Reading a minibinder's interface, change by change

The target is a Penicillium 6-phosphogluconate dehydrogenase NADP-binding domain-containing protein, possibly just one domain of it: MTAPRVAWIGLGNIGRGMSQNISKKGPQTGPLLLYNRTTARATAHASNLPNTKAVTTLAEAVTQSDVIFTCVGDDAALNSIVTAILSDPAIPQDLSEKTFVDCSTVHPDTSRHTETAFNARGAGFVACPVFGAPNMADAGLLIVVPAGKRAAIEKARPFFDGVVAKKTIDLSAGEGMLMLDGLLR

The starting design is a 94-residue helical minibinder: SEKQIDQRFSILARLVENGKTEYVKEIFSKENMKQLLKRAREALKELKKVLRGTSSNPEWRRFSRSDPENKKFLEKQLKLVERMIKVLEELLSQ

The two are predicted to dock like this:
Amino acid sequence: MTAPRVAWIGLGNIGRGMSQNISKKGPQTGPLLLYNRTTARATAHASNLPNTKAVTTLAEAVTQSDVIFTCVGDDAALNSIVTAILSDPAIPQDLSEKTFVDCSTVHPDTSRHTETAFNARGAGFVACPVFGAPNMADAGLLIVVPAGKRAAIEKARPFFDGVVAKKTIDLSAGEGMLMLDGLLR
Amino acid sequence: SEKQIDQRFSILARLVENGKTEYVKEIFSKENMKQLLKRAREALKELKKVLRGTSSNPEWRRFSRSDPENKKFLEKQLKLVERMIKVLEELLSQ
Repeated sequence: MTAPRVAWIGLGNIGRGMSQNISKKGPQTGPLLLYNRTTARATAHASNLPNTKAVTTLAEAVTQSDVIFTCVGDDAALNSIVTAILSDPAIPQDLSEKTFVDCSTVHPDTSRHTETAFNARGAGFVACPVFGAPNMADAGLLIVVPAGKRAAIEKARPFFDGVVAKKTIDLSAGEGMLMLDGLLR
Repeated sequence: SEKQIDQRFSILARLVENGKTEYVKEIFSKENMKQLLKRAREALKELKKVLRGTSSNPEWRRFSRSDPENKKFLEKQLKLVERMIKVLEELLSQ
């Protein structure tokens, strides 16, 4: 096997644009799986896309995929998704063959805590902030700024340039600016 | 304060730390850079207080004095914030 199976979690404006580009242009094997808290939104989006299927549970999205993207509205939504995945008895405790990629606008501390939680189950994690308006997401012309371990970033990389992004800015893991946010609070 | 500002501040810090400052104007608007500059100046002030032992936050004072490596870490962060301010001031003066 060489091509990963992919799930997309979260269908706000940016998530819809990114997932449609993965559906049309991504190198995944099998259908792109879509999950959204409001299932009707996933079903409607999937109905307009090639090789794309809505699923009704996080367990389906995670267990049937190798690379799992999240793009949700805030830190609380991301934390809820992560807790739901890690507490679901239908999802294996060992996630060592999976990579999670979060494109949400969240606090850097939330990203770090999410990485720790998934890494504790053996999964890779990429914090992947994106830059661009919804129309740039629709066009596959975002700028993406992934951070994480090299192996995890390389698993996600085939979905960046030429798929969701016009440019990838590769950054190494940074020390501790996350602590400076605590200083200001 | 906006979650976008916190994430942008982290990204700016990492761009500067990795020597990739050519991307700052490409991804941040002038308004973003002004907000980030204000945030960086606030962070610099607080870092100086923590390192001098005059911060009003006892958790940060304790952090800086509990382990010599913590103090070194904060000194590295101070230098990084100074570089971030310099980059932003230069770009905003254009």

The site includes target loops around Ser104 to His107 and Pro129 to Phe131, strand residues Ile143, Lys167 and Ile169, a loop around Leu171, and the helix from Gly176 to Leu184. All structures and binding outcomes here are computed, not measured. Every change is in the binder, and each mutant is compared with the parent, the best design so far. Its changes are dropped unless it becomes the new parent.

How would binding shift with alanine 13 to asparagine, glutamate 26 to asparagine and glutamate 46 to lysine? It is predicted to weaken. Asn13 still meets the target's Met177, and Lys46 adds a hydrogen bond to its Leu184 backbone. But the short, neutral Asn26 loses the salt bridge to target Lys167, a plausible cost, though no change is tested alone.

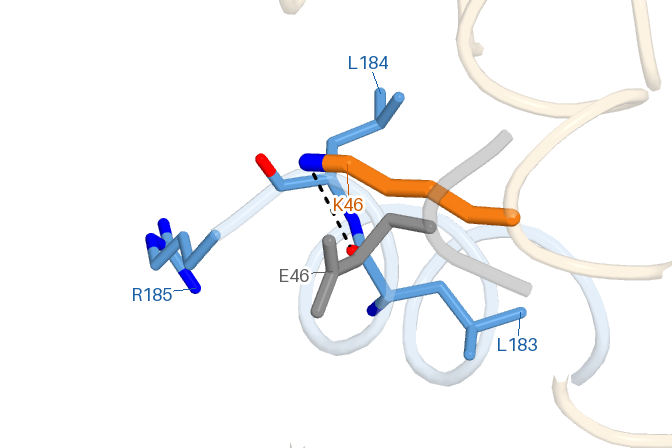
Glutamate 46 to lysine beside Leu183, Leu184 and Arg185, with the old side chain gray, the new one orange and target residues blue. Here and below, any dashes link polar atoms that lie close in one sampled model; the text goes by what most predictions agree on, which may be fewer bonds.

Would glutamate 17 to glutamine, glutamate 42 to glutamine and leucine 80 to phenylalanine bind better or worse than the parent? Worse, by prediction. Gln17 skims the target's Gly174 to Met177, Gln42 loses a faint touch on its Leu184, and Phe80 grazes its Leu180. Such marginal contacts do not explain the decline.

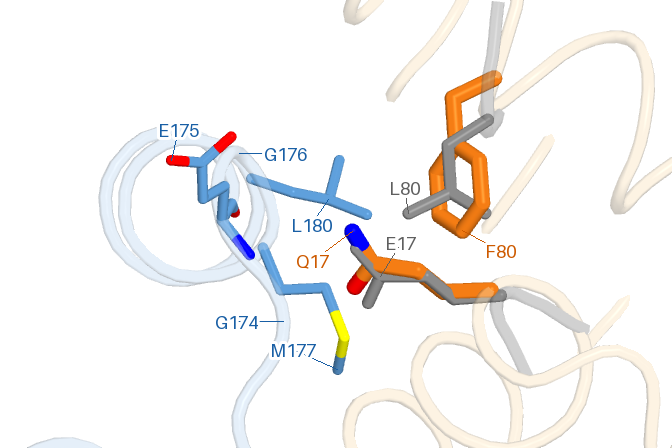
Glutamate 17 to glutamine and leucine 80 to phenylalanine, with target Gly174 to Met177 and Leu180.

Does lysine 3 to serine bind less well than the parent? No, it is predicted to bind better, and becomes the parent. In the first helix, Lys3 lay against target Asp75 without a salt bridge. Ser3 hydrogen-bonds to that aspartate and nestles against the target's Val106 and His107, so a short hydroxyl side chain seems to fit better than a long, flexible one.

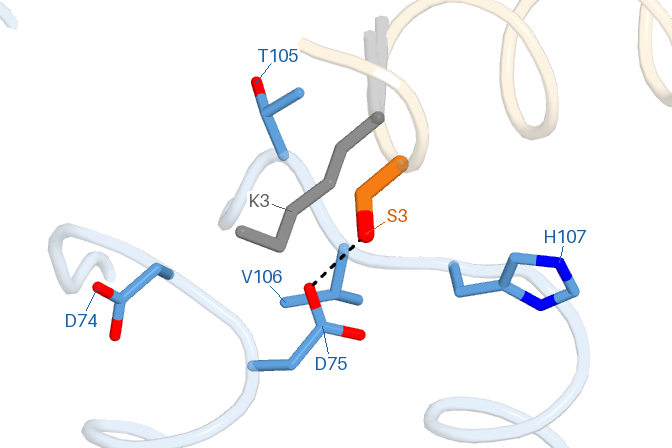
Lysine 3 to serine, with target Asp75, Val106 and His107.

What would phenylalanine 9 to methionine and glutamine 77 to leucine do to binding? The prediction hardly moves. Position 9 trades the target's Leu180 for its Met177, while Leu77 settles against its Gly176 and Leu180, where glutamine made only glancing contact. The hydrophobic packing may simply be redistributed.

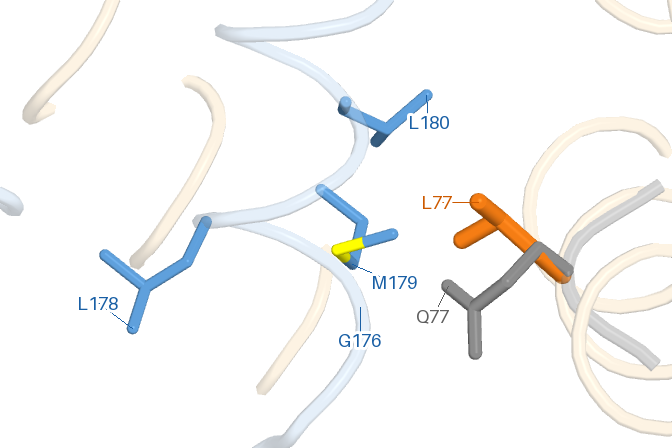
Glutamine 77 to leucine, with target Gly176, Met179 and Leu180.

Would arginine 39 to leucine bind better or worse? Neither; predicted binding is about the same. Both side chains rest on target Leu184 from the binder's third helix, suggesting that arginine's carbon chain serves here and its charge is dispensable.

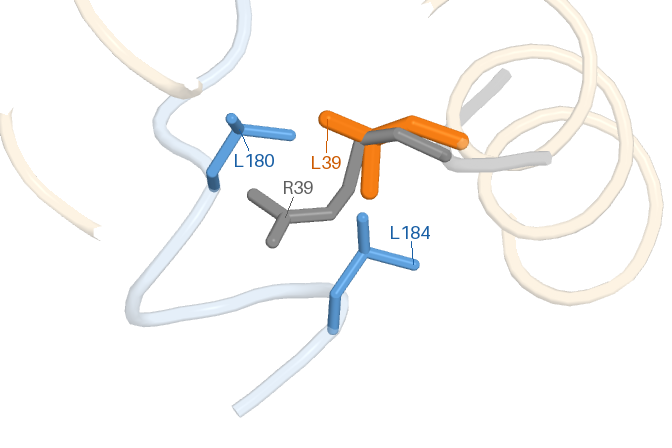
Arginine 39 to leucine, with target Leu180 and Leu184.

Does serine 10 to alanine bind less well? No, it is expected to bind just as well. Either small residue sits against target Pro108, whose nonpolar ring has no use for a hydroxyl.

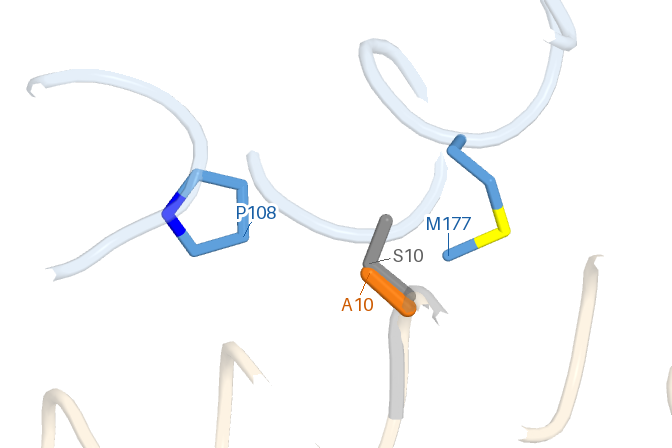
Serine 10 to alanine, with target Pro108 and Met177.

How would binding respond to isoleucine 27 to serine and lysine 76 to tyrosine? It is predicted to weaken greatly, and the binder can no longer be placed with confidence. Ile27, in the second helix, covered the target's Phe131 and Ile143, whereas Lys76 only brushed its Glu175. Losing that hydrophobic cover is the likelier cause, but the tyrosine cannot be excluded.

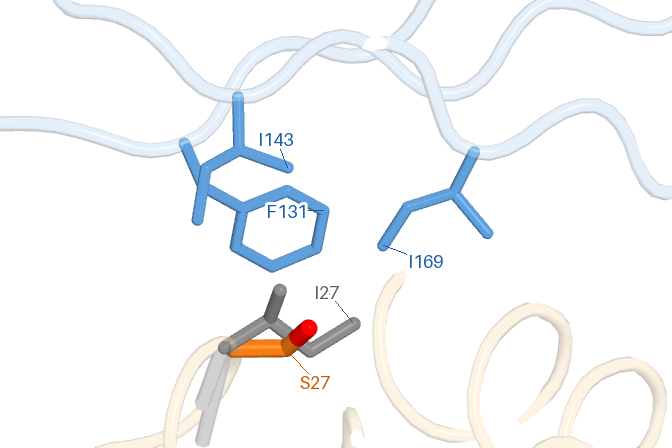
Isoleucine 27 to serine, with target Phe131, Ile143 and Ile169.

Would arginine 8 to asparagine fare better or worse? About the same, in the model. Arg8 has no lasting contact and Asn8 only grazes target Phe131, so little seems at stake.

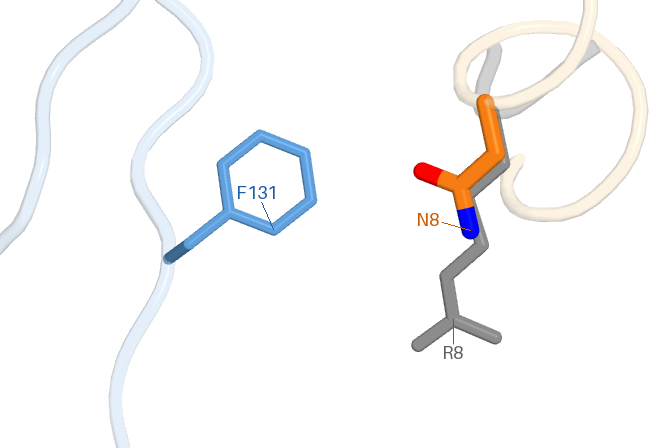
Arginine 8 to asparagine, with target Phe131.

Does arginine 14 to leucine, with leucine 80 to methionine, bind less well? Yes, predicted binding falls. Leu14 lies on target Leu171 as arginine did, and Met80 gains a faint touch on target Leu180. These contacts leave the loss unexplained. Both mutants altering Leu80 have declined, but neither isolates it.

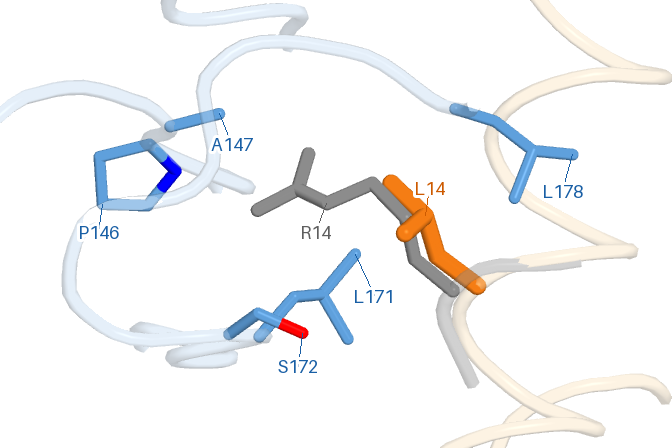
Arginine 14 to leucine, with target Leu171, Ser172 and Leu178.

How would binding shift with tryptophan 60 to leucine? It would probably stay level. From the fourth helix, tryptophan spans the target's Met179, Gly182 and Leu183, while leucine reaches only Leu183. The broad ring apparently contributes less than its size suggests.

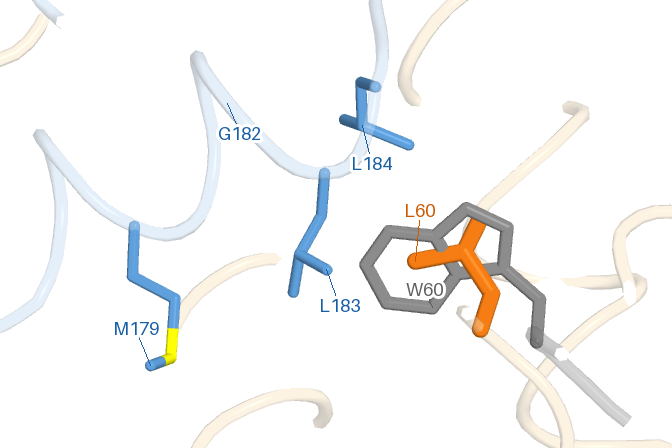
Tryptophan 60 to leucine, with target Met179, Gly182 and Leu183.

Would leucine 15 to tyrosine, glutamate 17 to arginine and phenylalanine 73 to tryptophan bind better or worse? Far worse, by prediction. Tyr15 adds target Ile169 to its Leu171 contact, Arg17 turns a like-charge encounter with target Glu175 into a salt bridge, and Trp73 stays on target Met179. The binder's Lys20, however, loses its hydrogen bond to the target's Asp170 backbone. Added bulk may disturb the fit, but the contacts hardly explain so large a fall.

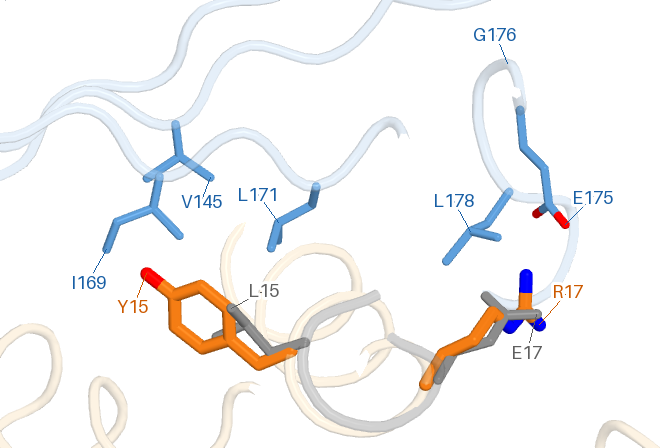
Leucine 15 to tyrosine and glutamate 17 to arginine, with target Ile169, Leu171 and Glu175.

Does the mutant with tyrosine 23 to histidine, isoleucine 27 to leucine and tryptophan 60 to arginine bind less well? No, it is predicted to bind better, and all three carry forward. His23 keeps target Ile169 but leaves Lys167. Leu27 retains the target's Phe131 and Ile143 and adds its Val145 and Ile169. Arg60 exchanges ring packing for hydrogen bonds to the backbone of target Leu183 and Arg185, where a helix end typically offers free carbonyls. Fuller hydrophobic cover and these bonds could both help, though the credit cannot be divided.

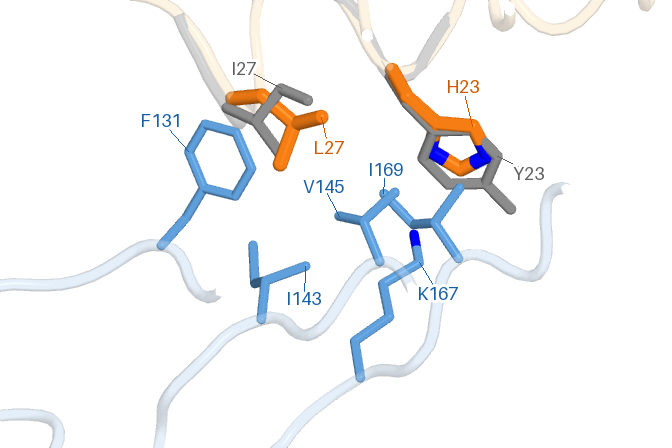
Isoleucine 27 to leucine and tyrosine 23 to histidine, with target Phe131, Ile143, Val145, Lys167 and Ile169.

What happens with aspartate 6 to alanine and asparagine 18 to glutamine? Binding is predicted to strengthen, making this the parent. Ala6 still touches target His107, but gives up a hydrogen bond to it and a salt bridge to target Arg185. Asn18 had no stable partner, while the longer Gln18 reaches the target's Leu171 and hydrogen-bonds to both the backbone and side chain of its Ser172. That reach may outweigh the losses, or removing an acid once near target Asp181 may itself help.

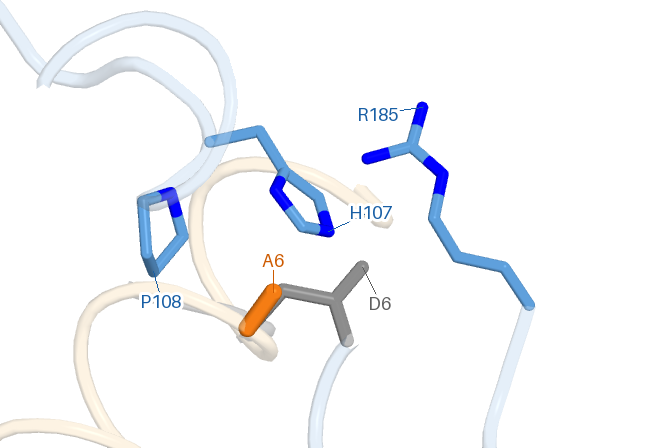
Aspartate 6 to alanine, with target His107, Pro108 and Arg185.

Would leucine 47 to isoleucine bind better or worse? Neither, the model suggests. Leucine only brushes the target's Leu180 and Leu183, and isoleucine loses even that, so this third-helix position seems peripheral.

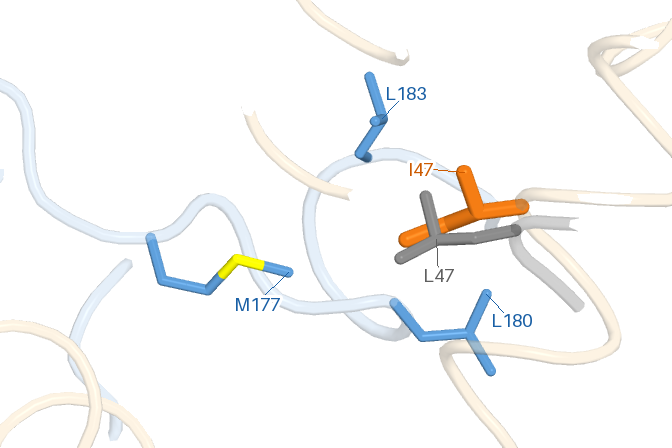
Leucine 47 to isoleucine, with target Leu180 and Leu183.

Do glutamine 4 to arginine, serine 10 to alanine and lysine 49 to aspartate reduce binding? No, predicted binding holds. Arg4 keeps target Thr105 and Ala10 keeps target Pro108, while the charge reversal at 49 has no steady target partner to affect.

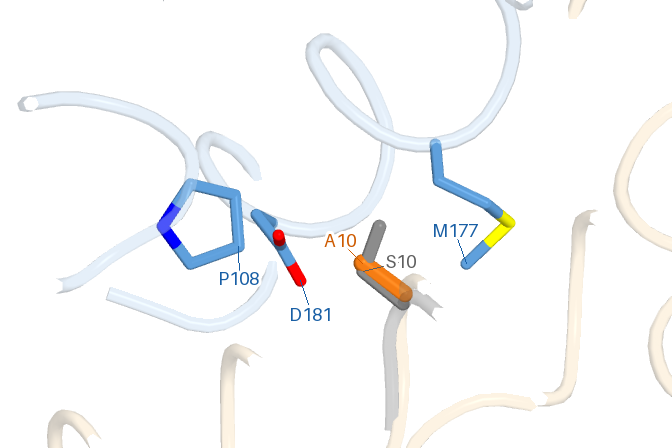
Serine 10 to alanine, with target Pro108, Met177 and Asp181.

How would binding shift with glutamine 4 to arginine and alanine 13 to glycine? It would probably not shift. Arg4 again lies along target Thr105. Gly13 loses most of the contact with target Met177, suggesting that alanine's methyl group adds little.

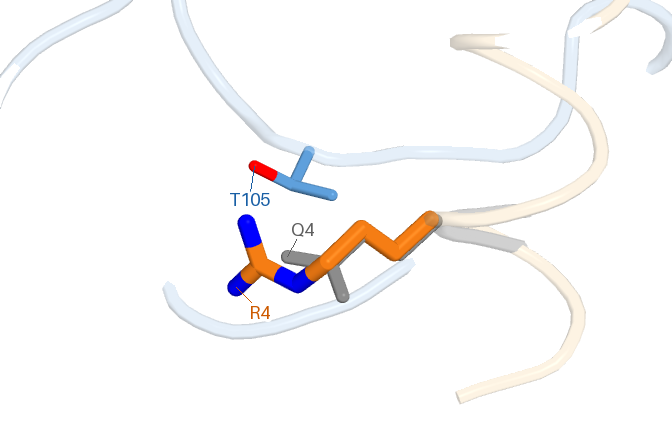
Glutamine 4 to arginine, with target Thr105.

Would glutamine 94 to alanine bind better or worse? The prediction is about even. Neither residue engages the target from the binder's tail. Binder Gln18 moves its hydrogen bonding from target Ser172 to the Leu171 backbone, so its exact partners appear uncertain.

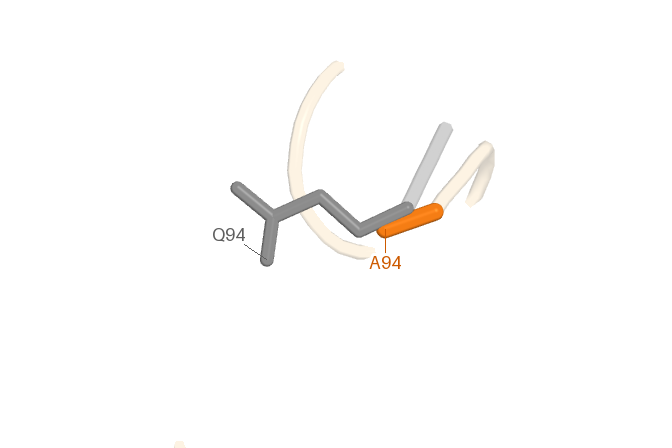
Glutamine 94 to alanine, with no target residue close enough to draw.

Does isoleucine 11 to valine bind less well? No, just as well by prediction. Valine is one carbon smaller but still meets the target's Pro129 and Phe131, apparently preserving the packing that matters.

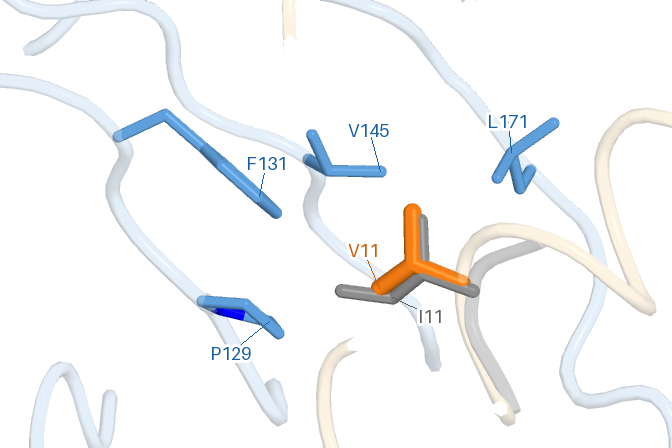
Isoleucine 11 to valine, with target Pro129 and Phe131.

The best design overall carries Ser3, Ala6, Gln18, His23, Leu27 and Arg60. It has a confidently modelled interface and is predicted to bind far better than the start: SESQIAQRFSILARLVEQGKTEHVKELFSKENMKQLLKRAREALKELKKVLRGTSSNPERRRFSRSDPENKKFLEKQLKLVERMIKVLEELLSQ

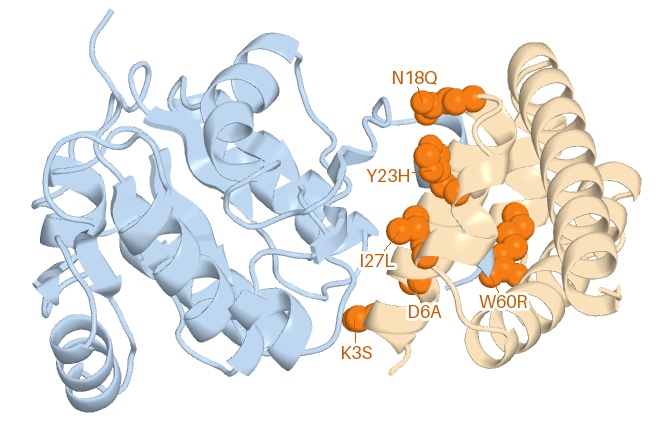
The final complex, with the target pale blue, the binder pale orange and side chains that differ from the start as orange spheres.

What, then, does this target want? The predictions favor hydrophobic cover over its Phe131, Ile143, Val145 and Ile169, supplied by binder Leu27 with help from Phe28, His23 and isoleucine or valine at 11. Binder Leu15 covers target Leu171, while Phe9, Phe63 and Phe73 lie along the target helix bearing Met177, Met179 and Leu180.

Around this packing, they favor polar groups of suitable reach. The clearest case is serine at 3, facing target Asp75. Glutamine at 18 for target Ser172, arginine at 60 for the target's helix end and glutamate at 26 for target Lys167 are supported only by combined changes. Binder Gln7 and Lys20 also hold the target's backbone, but are untested. Positions 4, 8, 10, 39, 47 and 94 tolerate the substitutions tried.

The predictions argue against a small polar residue at 27, losing the acid at 26, replacing Arg14 or Leu80, and enlarging 15, 17 and 73 together, although each warning comes from a mutant with several changes.